# Exploring a minibinder's interface with a transferase from Halobacteria

The target is a transferase from Halobacteria, possibly a single domain of it.

Target sequence: MVDSRTYAFEESRPDVHEDASVSREAVVVGDVTVEADASVWPGVVLRGDIAPVRLGREAHVGDNATLHASVLGDRVMVGHGAVLNEAVAEEGVLIGFNATVNTDATIGAGSIVAAGTVVPDGYEVPPESFVRGVPAETTPLEETGIDPEAVFEEYSSGEYTNLAKRHDELFDDESGRGDTSGRETGGRHD

Starting minibinder sequence: MEVFIISKTIDDDDYKGWVEAFFEANRLINELRADGNRIQYLKFDEEDNGDGTVTLTFLIIVVPS

Predicted structure:
Amino acid sequence: MVDSRTYAFEESRPDVHEDASVSREAVVVGDVTVEADASVWPGVVLRGDIAPVRLGREAHVGDNATLHASVLGDRVMVGHGAVLNEAVAEEGVLIGFNATVNTDATIGAGSIVAAGTVVPDGYEVPPESFVRGVPAETTPLEETGIDPEAVFEEYSSGEYTNLAKRHDELFDDESGRGDTSGRETGGRHD
Amino acid sequence: MEVFIISKTIDDDDYKGWVEAFFEANRLINELRADGNRIQYLKFDEEDNGDGTVTLTFLIIVVPS
């Protein structure tokens, strides 16, 4: 059984808001700030050793994603398995599954990074862009026919926050709020 | 351990098709998590078919949480 989810690095210790949800299976190291209503899912690594990691309000980091020294604005959605290294995603950005955002890249507000995209070092994505490819190419969202409101509604922070809280309740104490969806919890995890 | 594959073929400039494939994968993932699974591995692949279309594939592997 693993009860600890956060670790200091040298003199820096993670700062997790009481209204944030951080999975027991995530690893959080060093200078990391997680703001209110943000969620951090199983298998995530947040590593703030060479520079801070910041998760803005209602930011959500999906399963197995890795953020090293990266800053997320409010309402950013990081898709499962994505990797951000020394990067900035401004408010309202969606990073698709398995996307990679490399050192000093900046993803402008409201942009969508498609699954599997590799954003090169130092690449600056303008606001409200669709970003796709290896290496990344940028198209203004208005030229794509994509309805950005529909995309963000699918990944609404409220939906993810509620689901994250229900997951946390699977591992909580004797409150009686455990999920019984075909899983028996008659013993502790080893 | 369960393995799921979502595969869609779209025109290579069909931005809406890409988003629809992504939504399908995301909805499956959310359903699997709501059922008490953990996403052990997710891999996205885009294969150029050589005829102006691409095939988008999401491989999703889950284990009980």

All structures here, and all verdicts on whether a change strengthens, weakens or maintains binding, are computed rather than measured.

## The first helix and the second strand

The first variant makes the changes Asn26Asp, Ile29Ser and Leu42Glu in the binder, and the modelled interface deteriorates. Asn26 and Ile29, in the first helix, and Leu42, in the second strand, all originally rest against target Phe97. Their replacements lose that contact and the binder shifts. Asp26 and Glu42 hydrogen-bond to target His80, but Glu42 also brings its negative charge close to target Asp63. Repulsion and lost packing plausibly share the blame. The starting design remains the incumbent, the best so far and the base for the next variant.

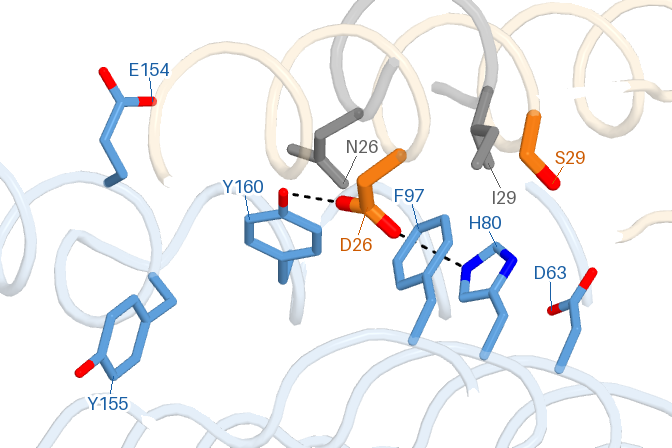
Asn26Asp and Ile29Ser, with old side chains in gray, new ones in orange, and target residues including His80, Phe97 and Tyr160 in blue. Dashes in these pictures mark polar contacts in a single prediction; the text follows the consensus of the predictions, so the two can differ.

With Phe23Tyr, Ile29Ser and Arg33Gln, all in the helix, the modelled interface holds steady. Tyr23 gives up packing against target Tyr155 but hydrogen-bonds to the backbone of target Val151. Gln33 stays against target Trp41 and replaces the salt bridge to target Asp63 with a hydrogen bond. Ser29 only grazes the target, which suggests that it was not the sole cause of the previous loss. A tie leaves the incumbent in place.

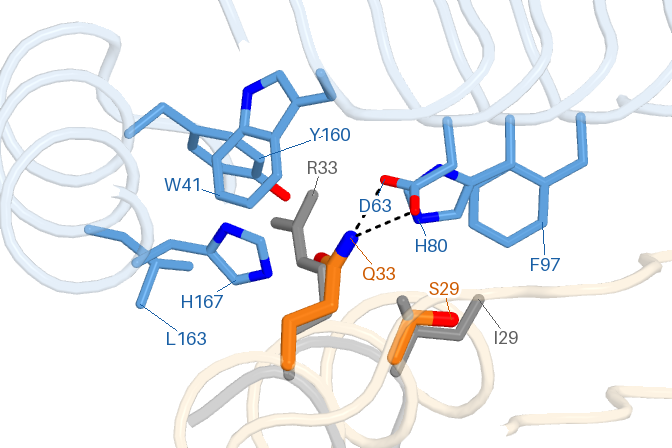
Arg33Gln and Ile29Ser beside target Trp41, Asp63, His80 and Phe97.

Lys16Leu and Ile39Val leave the modelled interface much as it was. Leu16, early in the helix, adds target Ile146 to the existing contact with Gly145. In the strand, Val39 packs against target Asp63 and keeps the backbone hydrogen bond to target Asn64, as one might expect of a side chain so like isoleucine.

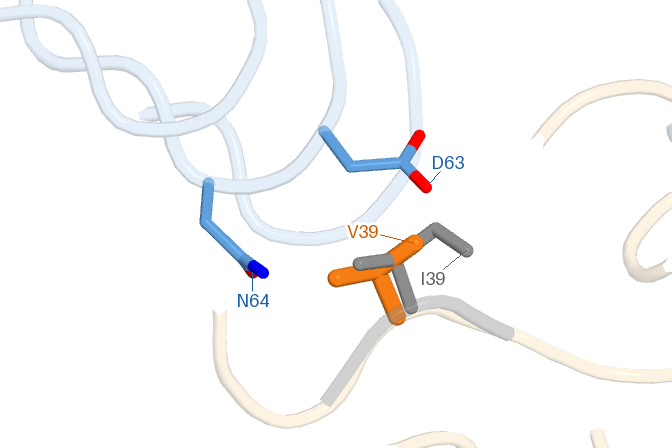
Ile39Val next to target Asp63 and Asn64.

When Val19Met is paired with Ile39Ala, the modelled interface deteriorates. The longer Met19 reaches beyond target Ile146 to Ile112 and Val151, while Ala39 hardly meets target Asp63. Elsewhere, binder Ile29 and Leu42 both come off target Phe97, although binder Tyr41 moves onto it. That rearrangement may outweigh methionine's added contacts, but either change could be behind it.

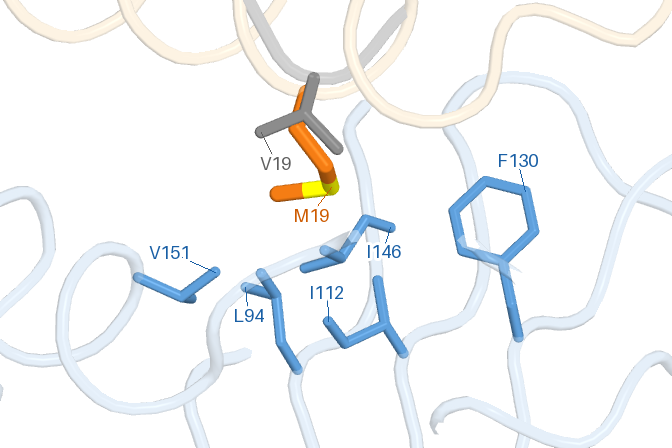
Val19Met among target Leu94, Ile112, Phe130, Ile146 and Val151.

Trp18Ala, Asn26Gln and Arg33Lys together make little difference to the modelled interface. Ala18 loses tryptophan's packing against target Ala114 and Phe130, so the large ring appears dispensable in this combination. The other changes conserve their chemistry: Gln26 still hydrogen-bonds to target Tyr160, and Lys33 maintains the salt bridge to target Asp63.

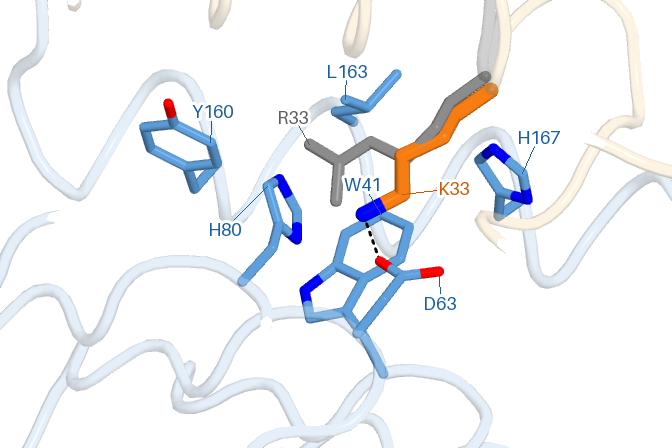
Arg33Lys with target Trp41, Asp63 and His167.

The next variant carries Phe23Val and Asn26Leu, and the modelled interface stays level. The smaller Val23 keeps target Glu154 but no longer reaches Val151 or Tyr155. Leu26 packs against target Phe97 and Tyr155 without asparagine's hydrogen bonds, suggesting that nonpolar contact can stand in for them.

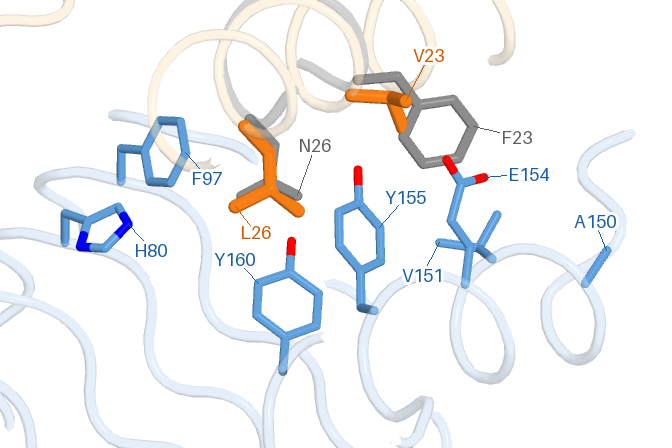
Asn26Leu and Phe23Val facing target Phe97, Val151, Glu154 and Tyr155.

## Along the helix and around target Asp63

After Arg27Asn and Ile39Tyr, the modelled interface is essentially unchanged. Asn27 gives up the helix's salt bridge to target Glu154, and Tyr39 loses both the packing against target Asp63 and the backbone bond to Asn64. Binder Arg33 and Arg38 gain contacts with target His167 and Phe171, respectively, which may compensate.

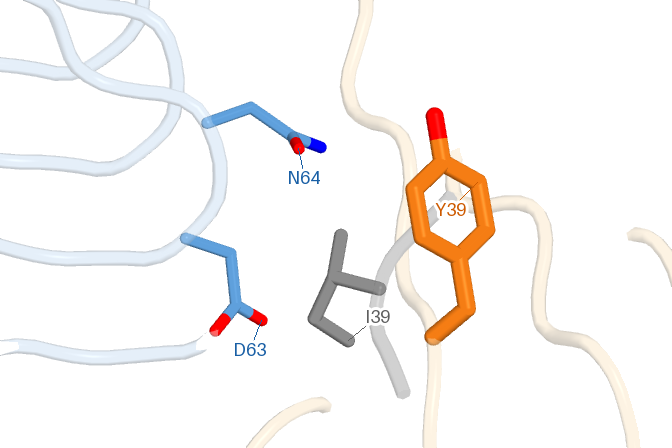
Ile39Tyr alongside target Asp63 and Asn64.

Tyr15His and Ala34Arg, at opposite ends of the helix, neither improve nor weaken the modelled interface. His15 lies against target Phe130, Thr144 and Ile146 just as tyrosine does, so a smaller ring seems adequate. Ala34 only brushes the target, and arginine finds no lasting partner there.

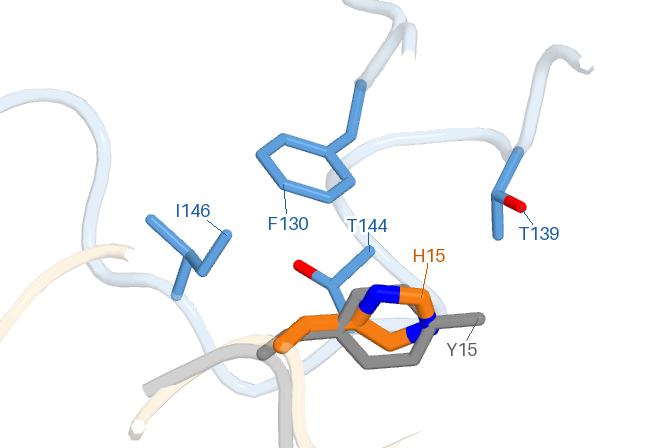
Tyr15His with target Phe130, Thr139, Thr144 and Ile146.

With Phe23Arg, Asp35Ser and Ile39Asn, the modelled interface deteriorates. Arg23 forms a salt bridge to target Glu154 but sacrifices phenylalanine's packing, including that against target Val151 and Tyr155. Asn39 loses its hold on target Asp63 and Asn64, while binder position 35 has no stable contact before or after. Trading hydrophobic side chains for polar ones at both 23 and 39 is a likely cause, though their shares cannot be separated.

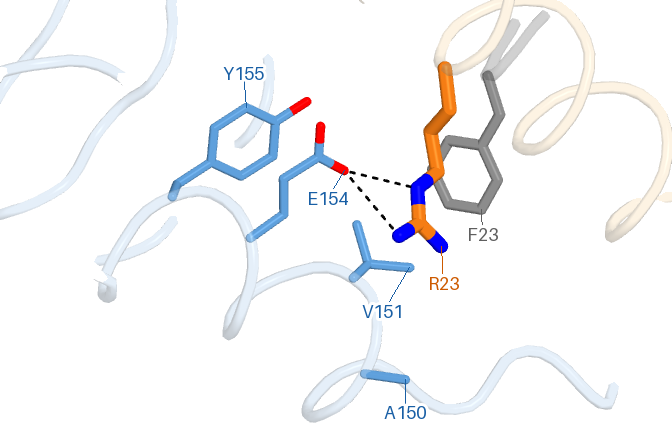
Phe23Arg near target Val151, Glu154 and Tyr155.

Ile39Lys, Leu42Tyr and Lys43Thr all fall in the second strand, and the modelled interface deteriorates sharply. In the incumbent, Ile39 and Leu42 make backbone hydrogen bonds to target Asn64 and Asn98, respectively, while Lys43 scarcely meets the target. The variant cannot be placed reliably, so there are no new contacts to explain the result. A new charge and a bulkier ring might disturb the strand's fit.

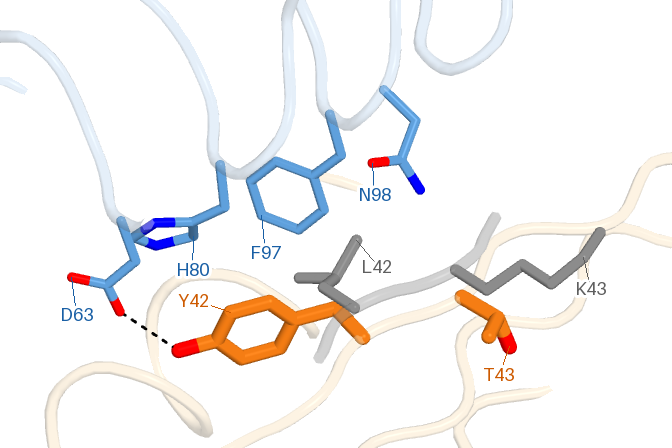
Leu42Tyr and Lys43Thr with target Asp63, His80, Phe97 and Asn98.

## The surface around target Phe97 and Tyr155

Combining Ile29Arg with Tyr41Asn makes the modelled interface deteriorate. Ile29 packs against target His80 and Phe97, whereas arginine only skims them, and Asn41 loses tyrosine's faint contact with target Asn64. The salt bridge from binder Arg38 to target Glu25 also disappears, as does the packing of binder Ile39 against target Asp63. Since Ser29 loses its packing in a variant that ties, this wider disruption may matter more than the local loss.

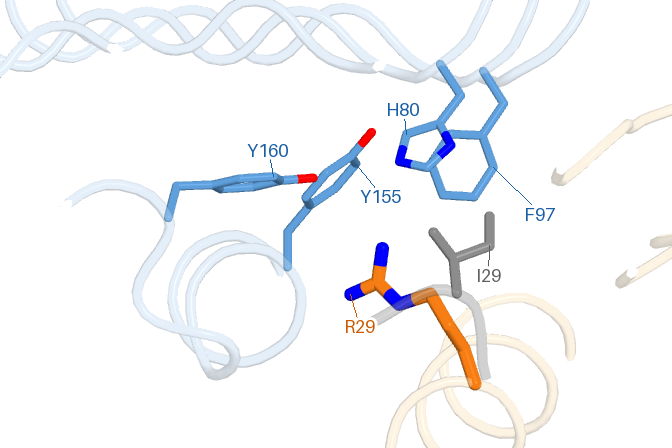
Ile29Arg facing target His80, Phe97, Tyr155 and Tyr160.

With Phe22Glu and Phe23Leu, neighbors in the helix, the modelled interface improves. Glu22 keeps phenylalanine's contacts with target Gly96, Phe97 and Tyr155, and adds hydrogen bonds to Tyr155 and to the target backbone at Phe97 and Ala115. Leu23 preserves the packing against target Val151, Glu154 and Tyr155, and binder Val19 now reaches Val151 too.

The new hydrogen bonds are the likeliest explanation, although neither change is tested alone. A site that holds an aromatic ring can also contain polar groups that a carboxylate satisfies better. This variant becomes the incumbent.

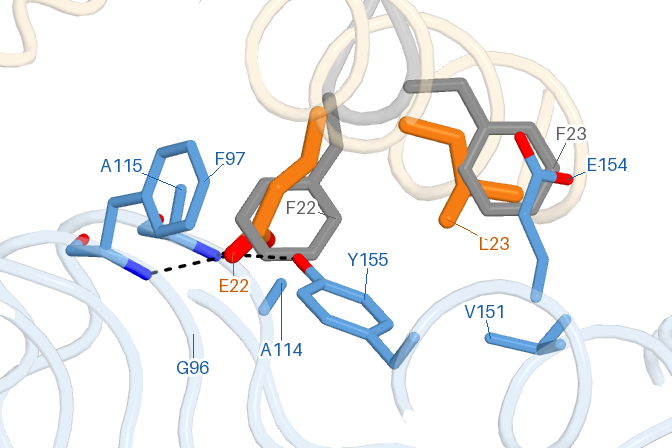
Phe22Glu and Phe23Leu with target Gly96, Phe97, Ala115, Val151 and Tyr155.

Adding Lys16Val, Trp18Val and Asn26Lys improves the modelled interface further. Val16 retains the incumbent's contacts with target Gly145 and Ile146, and Val18 those with target Phe130 and Arg132. Lys26 stays against target Phe97 and Tyr155 and extends to Tyr160, its long hydrocarbon stem perhaps suiting these rings. Yet Gln26 reaches the same rings in a variant that only ties, so the contacts do not fully explain the gain. All three changes pass into the new incumbent.

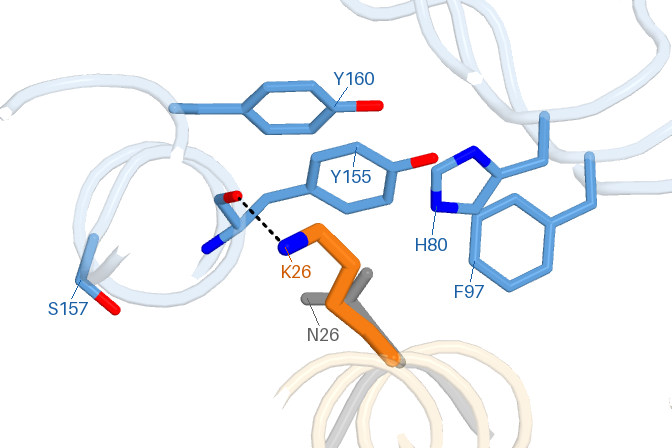
Asn26Lys among target His80, Phe97, Tyr155 and Tyr160.

## The strands and the ends of the helix

Lys8Arg, Glu31Gln and Gln40Lys leave the modelled interface on a par with the incumbent's. Binder positions 8, in the first strand, and 31, in the helix, have no persistent target contact in either form. Position 40 bonds to target Asn64 through its backbone, which lysine supplies as readily as glutamine.

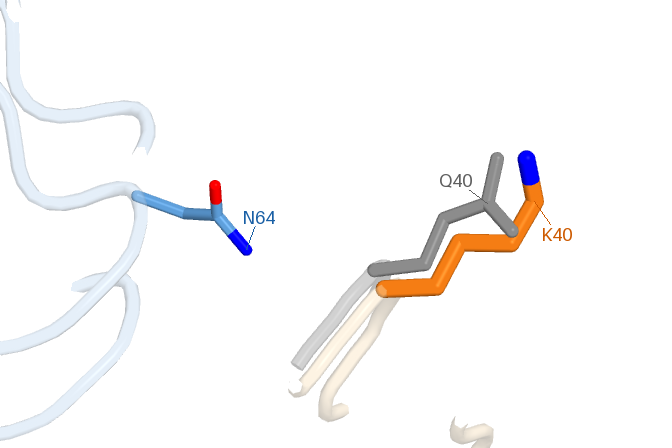
Gln40Lys beside target Asn64.

Under Arg33Lys, Arg38Lys and Leu42Thr, the modelled interface holds its ground. Lys33 and Lys38 preserve the salt bridges to target Asp63 and Glu25, respectively, though the incumbent's bridge from Arg33 to target Glu159 is lost. Thr42 exchanges packing against target His80 and Phe97 for an added hydrogen bond to target Asn98, while binder Phe44 loses its contacts with that asparagine. A small, uncharged polar residue thus appears tolerable at 42.

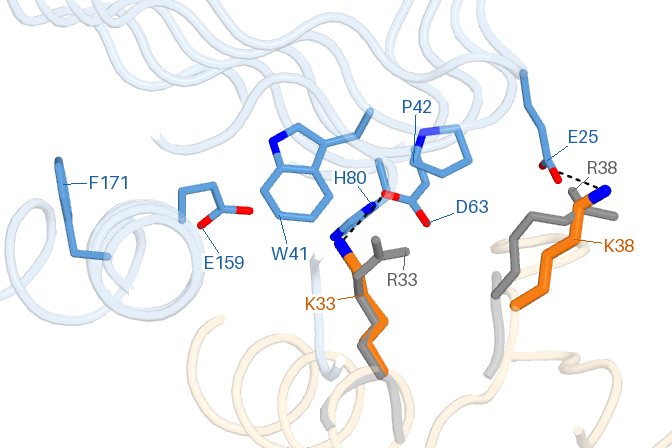
Arg33Lys and Arg38Lys with target Glu25, Trp41, Asp63 and Glu159.

Val3Thr with Tyr15His gives a modelled interface about as good as before. Binder position 3, in the first strand, makes no stable contact either way. His15 again keeps tyrosine's packing against target Phe130, Thr144 and Ile146, even though the binder shifts. Neither change is carried forward.

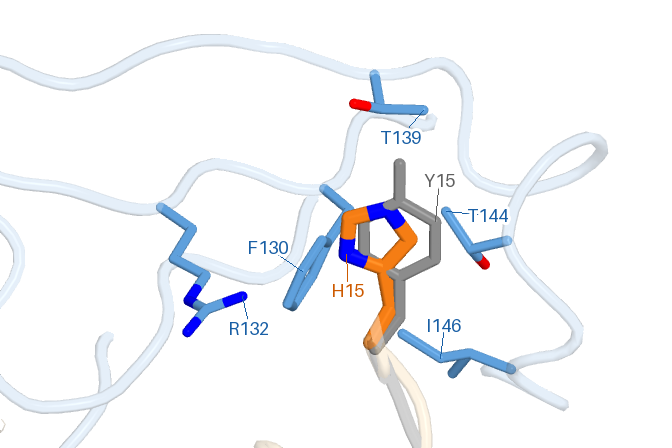
Tyr15His near target Phe130, Arg132, Thr144 and Ile146.

## The whole interface

The best design carries Lys16Val, Trp18Val, Phe22Glu, Phe23Leu and Asn26Lys, all in the first helix. Its modelled interface improves greatly on the starting one and is predicted with confidence.

Final sequence: MEVFIISKTIDDDDYVGVVEAELEAKRLINELRADGNRIQYLKFDEEDNGDGTVTLTFLIIVVPS

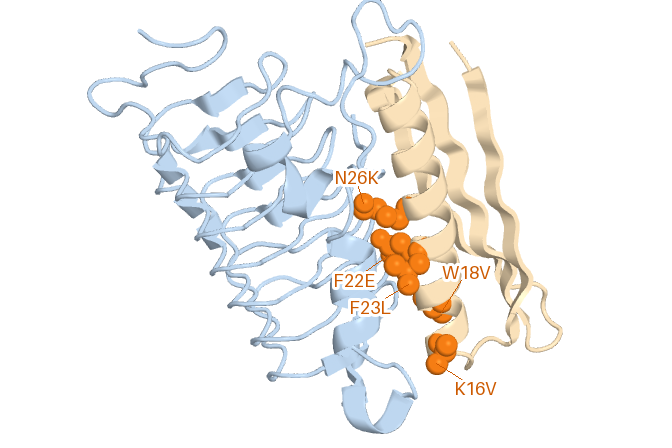
The final complex, with the target in pale blue, the binder in pale orange and the side chains that differ from the start as orange spheres.

The predictions favor a binder whose helix covers target Phe97 and Tyr155, with a strand alongside making backbone hydrogen bonds to target Asn64 and Asn98. The best helix combines a hydrogen-bond acceptor, glutamate, at binder position 22 with hydrophobic leucine at 23 and long-chained lysine at 26. Valines suffice at 16, 18 and 19, and a tyrosine or histidine ring serves at 15. Isoleucine at 29 and leucine at 42 cover target His80 and Phe97, though smaller neutral residues can be tolerated. Isoleucine or valine at 39 preserves the strand's local contacts, and positive side chains at 33 and 38 pair with target Asp63 and Glu25, with glutamine also acceptable at 33.

The predictions disfavor acidic residues at binder positions 26 and 42 together, arginine at 23 or 29, methionine at 19 with alanine at 39, asparagine at 39, and above all the strand combination containing Lys39 and Tyr42. Because every variant bundles several changes, these preferences are firmer for the combinations than for any single residue.